Side-chain edits in a minibinder against a Streptomyces response regulator

The binder covers a surface of the target, a Streptomyces response regulator, formed by several helices and their adjoining loops. The binder itself is a helical protein of 65 residues. All structures and outcomes below are computational predictions, and none is a laboratory measurement.

Target sequence: MPASAPLPLAAPAAPASSAPAVSAPRGPFALLNDEPVAEPGADLLGAGRAARAARGAADTMLHGVHILWVDDHPRNNESLVNAFRAAGAVVRIAEDSAAADAALAVERPTMIVSDIDRGGNPREGLEHIGRLRQEGGYTGPVVFYAGRVTPERTTLTRQLGAHLTSSGPEIERLVLRAAAGELSPPG

Starting binder sequence: SAEKREAVRREAVFHLIAMGVPPEFYESSEEFDRYVDRAARSPVDNAVLIAAYLFYRDVQDRQAR

The predicted pose of the binder on its target:
């Protein structure tokens, strides 16, 4: 296993992180770097500019990504939330189910990240997502981020069409998968 | 559409070239084509870049094993 740090979602994500097996040189894309598009039409200029920005602009990789993060102890997630925001994501924090519902009424997120044990109820996150699934209030990707992964929690979260992890690096990968259309609830 | 998917595939290849990924990893890869298909359906602005990055990570993970 490489001991390399998980690739941060933000600053270096588009460039290869430390020492990948494939080389880091940028030679094959030099043609794309050399030609500012002078055309007034946006398509060619926008495509070329977007490609150059993506190669060097890890701080915008998550632009257009909206995460609703439900957790009654939000300071525990501060490092991950800051990393996602630094990569361009909008992260909205809801400290309880009512606040999460209010946020959902305003905007549909790319993904929900939720705790399980909340407000003295050891199943509040499961019950909340269960209501959203049953009532059709949110049908997109859900990841439960919890300190304990147990067979019971794994079964219950799968029944909700959701992922469960205790791993910060796995949250990072799951956010990327949701953004790329790969992370769909099971049918 | 086949036209949209091919345009998305070309963009994803562009990103892989920028990341230094040799062509043999993606030219005949069903896995890569699945990433392209999913990214083509995503409304996220950088979905294609992100899909290319995820594929690159998967290649690296296999090479490290």

At the outset, the loop between binder helices 2 and 3 lies against target Thr60, Met61, His63 and Val65. Helix 3 runs along target Arg173, Leu176, Arg177 and Ala180, and helix 2 meets target Ala180 to Glu182. Every edit is in the binder. Each mutant is built on and compared with the working design, the best found up to that point, which is initially the starting sequence.

(1) The I17S+A18Y+L54E mutant is predicted to lose much of its affinity and is dropped. No reliable complex emerges, so its contacts are unknown. Binder Ile17 and Ala18, in helix 1, have no persistent contacts to lose, but Leu54 in helix 3 rests on target Leu176 and Arg177. Placing a carboxylate against that leucine is one plausible cost.

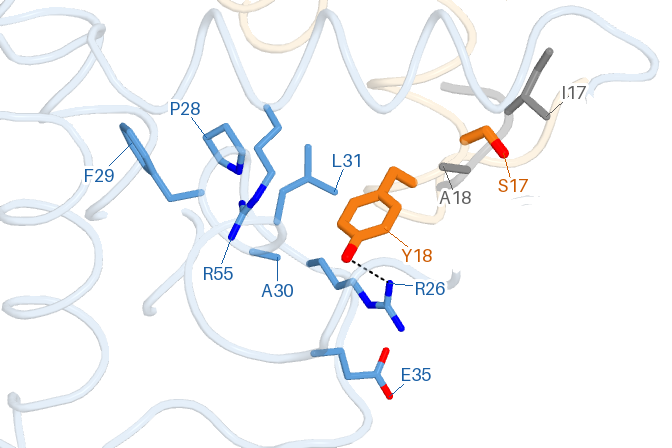
A18Y and I17S near target Pro28, Phe29, Leu31 and Arg55, with old side chains gray, new ones orange and target residues blue. In every panel, a dashed line is a polar contact in that particular model; the text follows the consensus of the predictions, so the two can differ.

(2) Consider F14Y+H15A+Y56F, which is expected to worsen binding and is not kept. Binder positions 14 and 56 make no lasting contact before or after, and Ala15 gives up the histidine's marginal touch on target Ala54. The binder shifts, breaking the backbone hydrogen bond between its Ala39 and target Ala180, although the edited residues' contacts do not explain why.

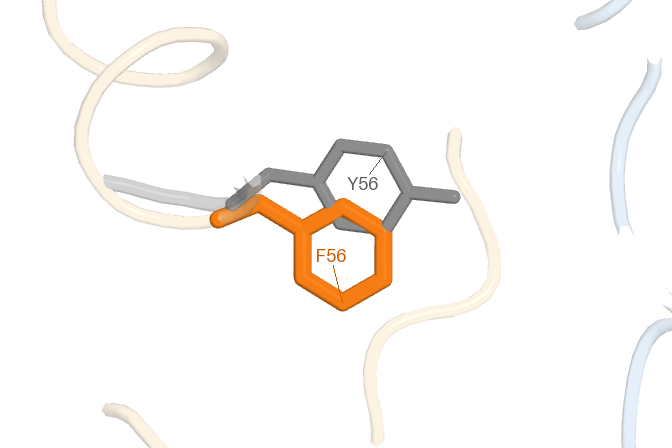
Y56F, with the old binder overlaid on the new pose and no target residue near enough to draw.

(3) The modelled interaction of the F14L+A51T mutant is far weaker than that of the working design, which stands. Binder position 14 stays clear of the target, and Thr51 in helix 3 only grazes target Ala180, as the alanine does. The pose moves nonetheless. A branched, polar threonine may disturb the helix, but the contacts offer no explanation.

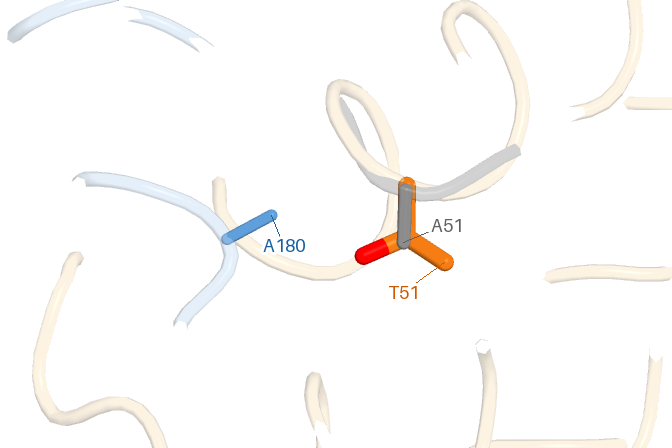
A51T beside target Ala180, with the old binder overlaid on the new pose.

(4) For L49M+L54M, the prediction is that binding deteriorates, and both leucines stay. Binder Met54 preserves the packing on target Leu176 and Arg177, whereas Met49 nearly loses hold of target Met61. In the shifted pose, binder Ser42 and Val44 gain contacts with target Ala180, but helix 2 loses contacts with Ala180, Gly181 and Glu182, and binder Arg38 nears the like charge of target Arg177. Flexible methionines may seat helix 3 less precisely than leucines.

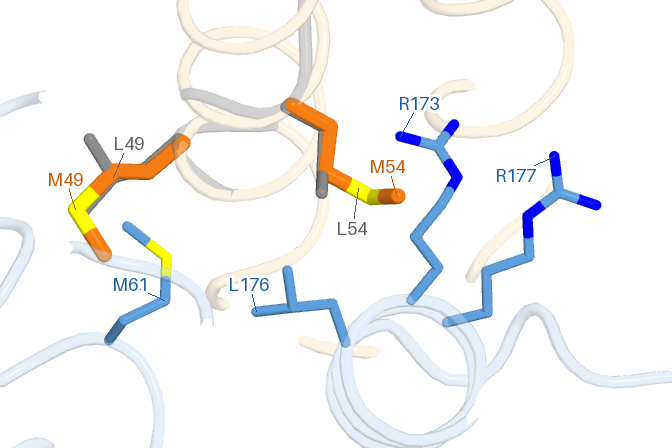
L54M and L49M with target Met61, Leu176 and Arg177, the old binder overlaid on the new pose.

(5) The F14M+R38E+R57S mutant is computed to have far lower affinity and is discarded. In helix 2, binder Arg38 forms a salt bridge with target Glu182, and Glu38 turns this into a probable repulsion. In a different pose, binder Ser57 replaces an arginine close to target Arg173, hydrogen bonds to that residue and touches target Pro28, apparently without compensating. Position 14 remains out of contact.

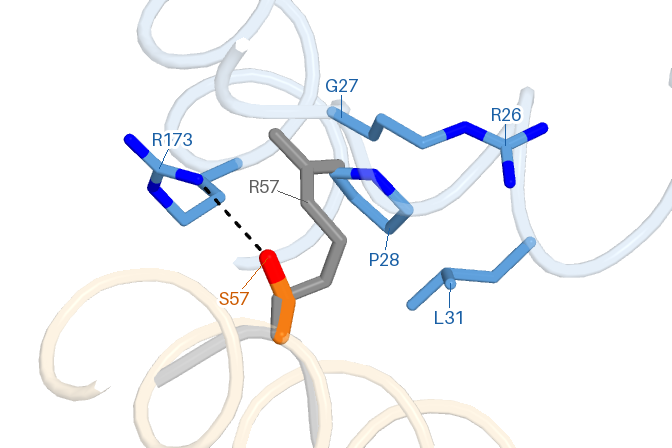
R57S with target Pro28 and Arg173, the old binder overlaid on the new pose.

(6) Next is N46L+R57E, which is expected to impair binding severely and is rejected. The complex cannot be modelled with confidence. Binder Asn46, in the loop, hydrogen bonds to the backbone of target Thr60 and Met61, which a leucine side chain cannot do. Glu57 might in principle attract target Arg173, but any such benefit fails to rescue the pair.

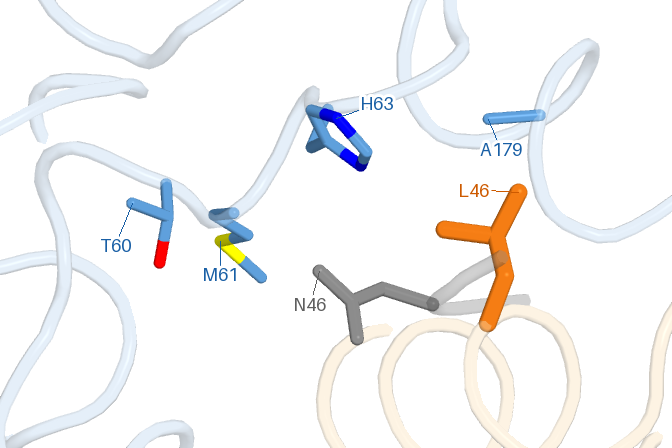
N46L with target Thr60, Met61 and His63, the mutant overlaid on the working design's pose.

(7) The interaction of the A51D+Y56E mutant loses a great deal of predicted strength, leaving the working design unchanged. The binder docks differently, with Glu56 forming a salt bridge to target Arg26 where the tyrosine has no regular partner. Binder Asp51 still only brushes target Ala180, and a charge probably fits poorly beside that methyl group. A new salt bridge need not mean a better interface.

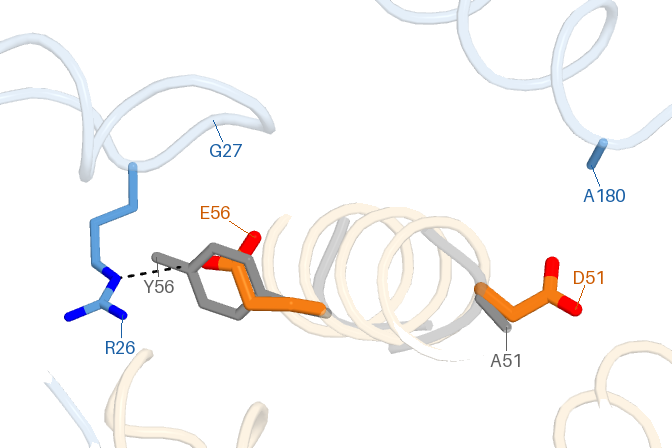
Y56E and A51D with target Arg26 and Ala180, the old binder overlaid on the new pose.

(8) With N46K+L54Q+D58M, modelled binding deteriorates sharply, and the edits are set aside. No dependable pose is found. Three binder contacts are at stake together: the hydrogen bonds from Asn46 to the target backbone, the packing of Leu54 on target Leu176 and Arg177, and the salt bridge from Asp58 to target Arg173. Their shares of the loss cannot be separated.

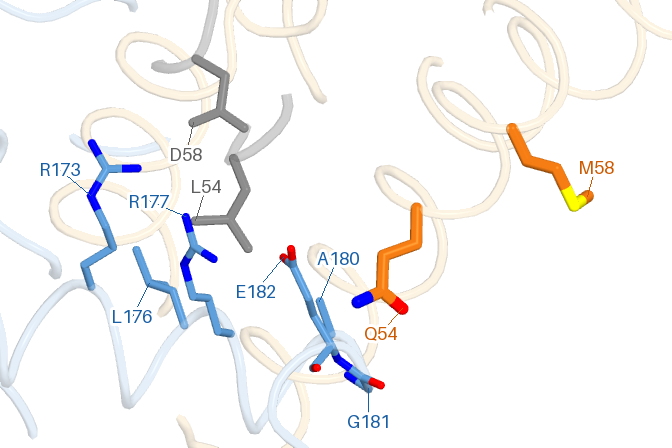
D58M and L54Q with target Arg173, Leu176 and Arg177, the mutant overlaid on the working design's pose.

(9) The A39S+D45K mutant is predicted to bind with much less affinity and is not retained. Binder Ser39 loses the alanine's backbone hydrogen bond to target Ala180, and Lys45 keeps neither the aspartate's hydrogen bond nor its packing with target His63. As the binder shifts, its Leu49 reaches target Ala57, but its Tyr35 and Arg38 lose packing on target Glu182 and Gly181, respectively. Both helix 2 and the loop appear to loosen.

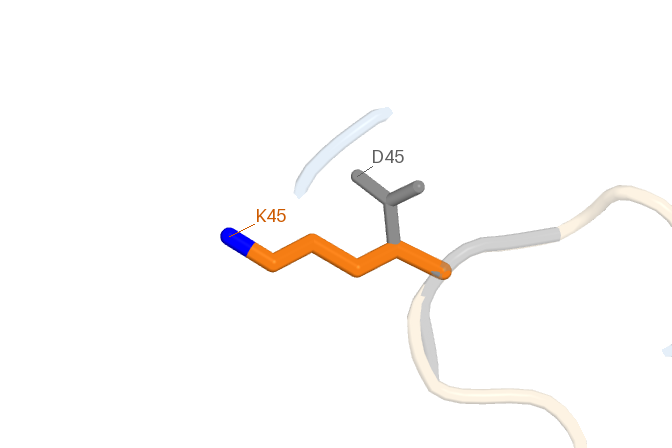
D45K, with the old binder overlaid on the new pose and no target residue within drawing range.

(10) Consider L49R+A51S+Q60F, which is expected to worsen binding greatly and goes no further. Binder Arg49 still lies on target Met61, Ser51 gains a hydrogen bond to target Glu182, and position 60 has no stable contact either way. The pose shifts, however, and binder Asp61 loses its salt bridge to target Arg173. Arginine may also be a poorer partner than leucine for the nonpolar methionine.

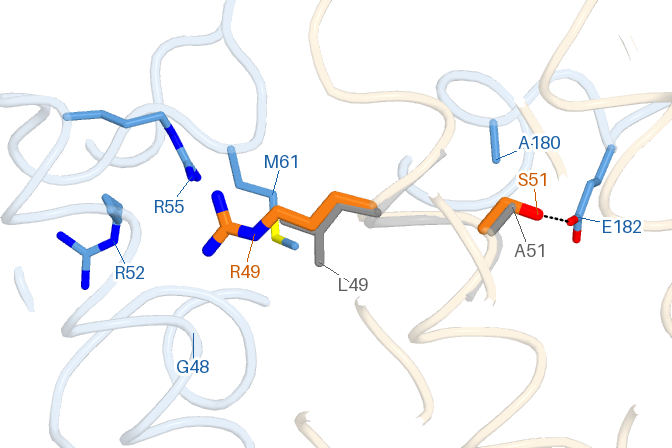
L49R and A51S with target Met61, Ala180 and Glu182, the old binder overlaid on the new pose.

(11) The computed interaction of the A51M+R57W mutant falls far below that of the working design, which remains in place. Binder Trp57 spreads over target Arg26, Gly27, Pro28, Pro169 and Arg173 and hydrogen bonds to the Arg26 backbone, while binder Met51 reaches target Glu182. These contacts belong to a different pose, suggesting that the larger side chains displace the original interface instead of adding to it.

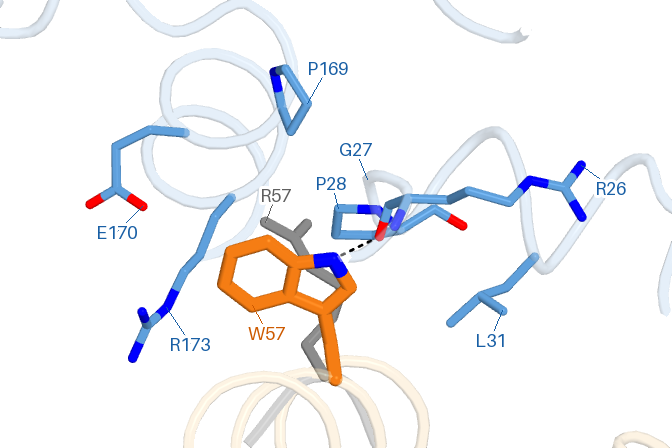
R57W with target Arg26, Gly27, Pro28, Pro169 and Arg173, the old binder overlaid on the new pose.

(12) For A51I+L54Y, the forecast is a steep decline in binding, and neither edit is adopted. The binder finds no convincing placement. Both edits enlarge helix 3 residues that face target Leu176, Arg177 and Ala180, so crowding is a reasonable inference. Every replacement of binder Ala51 so far has accompanied a large predicted loss, though always alongside other edits.

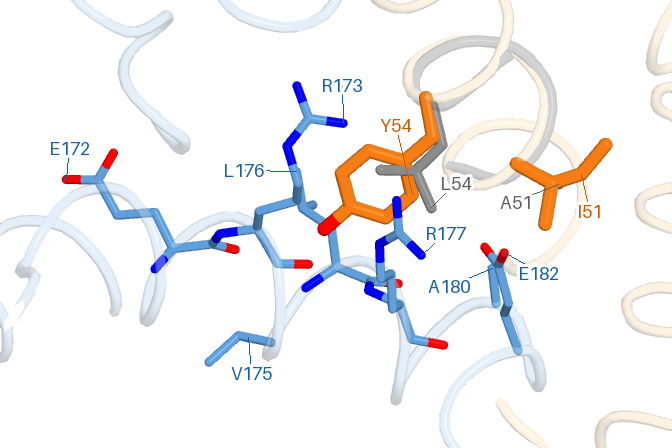
L54Y and A51I with target Leu176, Arg177 and Ala180, the mutant overlaid on the working design's pose.

(13) The D45Q+I50T+D61R mutant is predicted to lose affinity heavily and is dropped. Its binding mode is unresolved. Binder Ile50 sits among target Met61, Leu176 and Ala180, a nonpolar patch that threonine would fill less well. D61R would turn a salt bridge with target Arg173 into repulsion, and D45Q alters the partner of target His63.

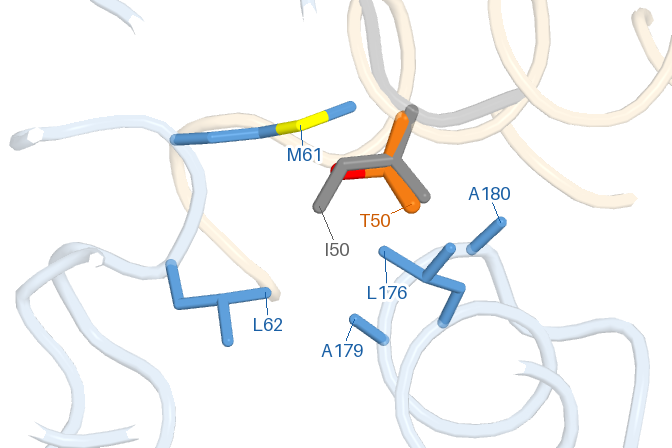
I50T with target Met61, Leu176 and Ala180, the mutant overlaid on the working design's pose.

(14) Next is I17K+R38K+Y56K, which is expected to improve binding greatly and becomes the working design. In a shifted pose, binder Lys56 packs on target Leu32, a contact the tyrosine lacks, and binder Gln60 gains target Phe29. Binder Lys38 keeps the packing on target Gly181 and Glu182 without the arginine's salt bridge, and position 17 stays out of contact. The wider reach of helix 3 may account for the gain, but no single edit can be credited.

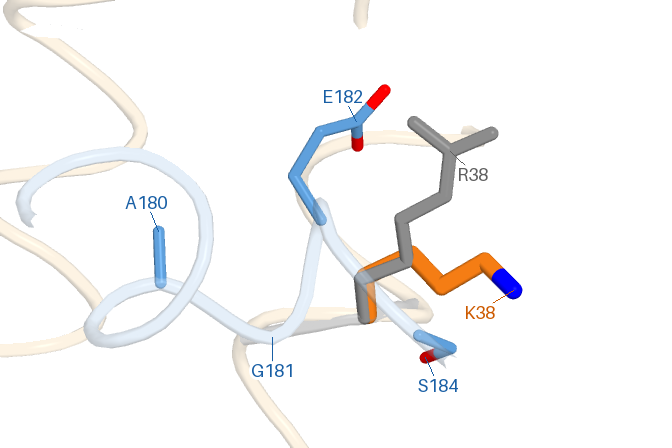
R38K with target Gly181 and Glu182, the old binder overlaid on the new pose.

(15) The interaction of the R34H+D45P mutant gains predicted strength over the new working design, and both edits are carried forward. Binder position 34, in helix 2, has no sustained contact with either side chain. Binder Pro45 packs on target His63 in place of the aspartate's hydrogen bond. Proline may stiffen the loop in a suitable shape, although its effect is not separated from that of His34.

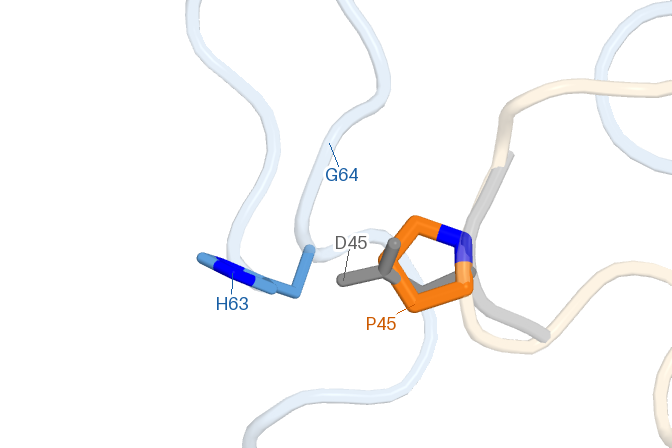
D45P beside target His63 and Gly64.

(16) With S42Y+L54K, computed binding deteriorates drastically, and the working design is retained. No trustworthy complex is obtained. Binder Ser42 hydrogen bonds to the backbone of target Ala179, at a distance tyrosine is unlikely to reproduce. Binder Lys54 would replace the leucine's nonpolar packing with a positive charge near target Arg173 and Arg177.

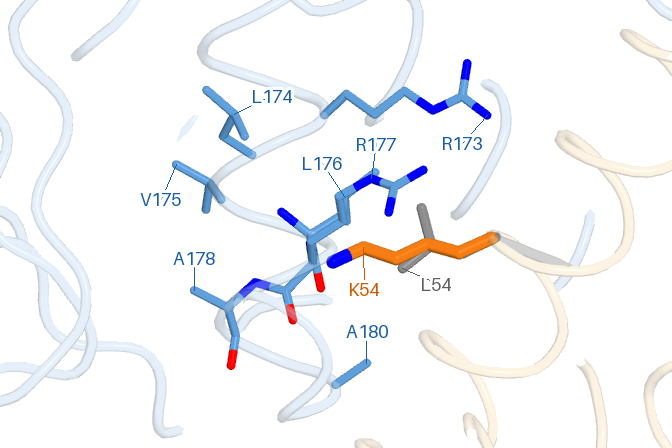
L54K with target Arg173, Leu176 and Arg177, the mutant overlaid on the working design's pose.

The best design overall is mutant 15, which carries I17K+R34H+R38K+D45P+Y56K. Its interface is modelled with confidence, and its predicted binding is far better than that of the starting design.

Final binder sequence: SAEKREAVRREAVFHLKAMGVPPEFYESSEEFDHYVDKAARSPVPNAVLIAAYLFKRDVQDRQAR

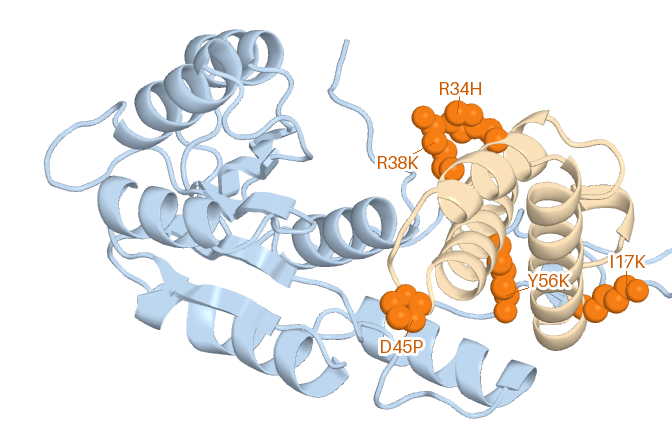
The final complex, with the target pale blue, the binder pale orange and side chains that differ from the start as orange spheres.

Because edits always come in groups, preferences at single positions are inferences. The predictions favor a nonpolar center in helix 3: binder Leu49 on target Ala51 and Met61, Ile50 on Met61, Leu176 and Ala180, and Leu54 on Leu176 and Arg177, with a small alanine at binder position 51. In the loop, they favor compact polar side chains at Ser42 and Asn46 to bond with the target backbone, Val44 against target Val65 and Ala179, and Pro45 against His63. Helix 2 contributes Ala39, close to target Ala180, and Tyr35 and Lys38, which pack on Glu182.

Around this center, the final model favors complementary charges. Binder Asp58 and Asp61 pair with target Arg173, and Asp58 also with Arg177. Binder Lys56 and Arg57 pair with target Asp34 and Asp43, even though Arg57 remains near Arg173. Helix 1 adds a salt bridge from Glu11 to target Arg55 and packing on target Ala50, Ala54 and Arg55.

The predictions disfavor polar, charged or aromatic replacements in the nonpolar center, anything larger than alanine at position 51, loss of the loop's hydrogen bonds to the target backbone, and charge reversals opposite target Arg173 or Glu182. They also caution against replacing binder Phe14 or Arg57, since every mutant that does so fares worse.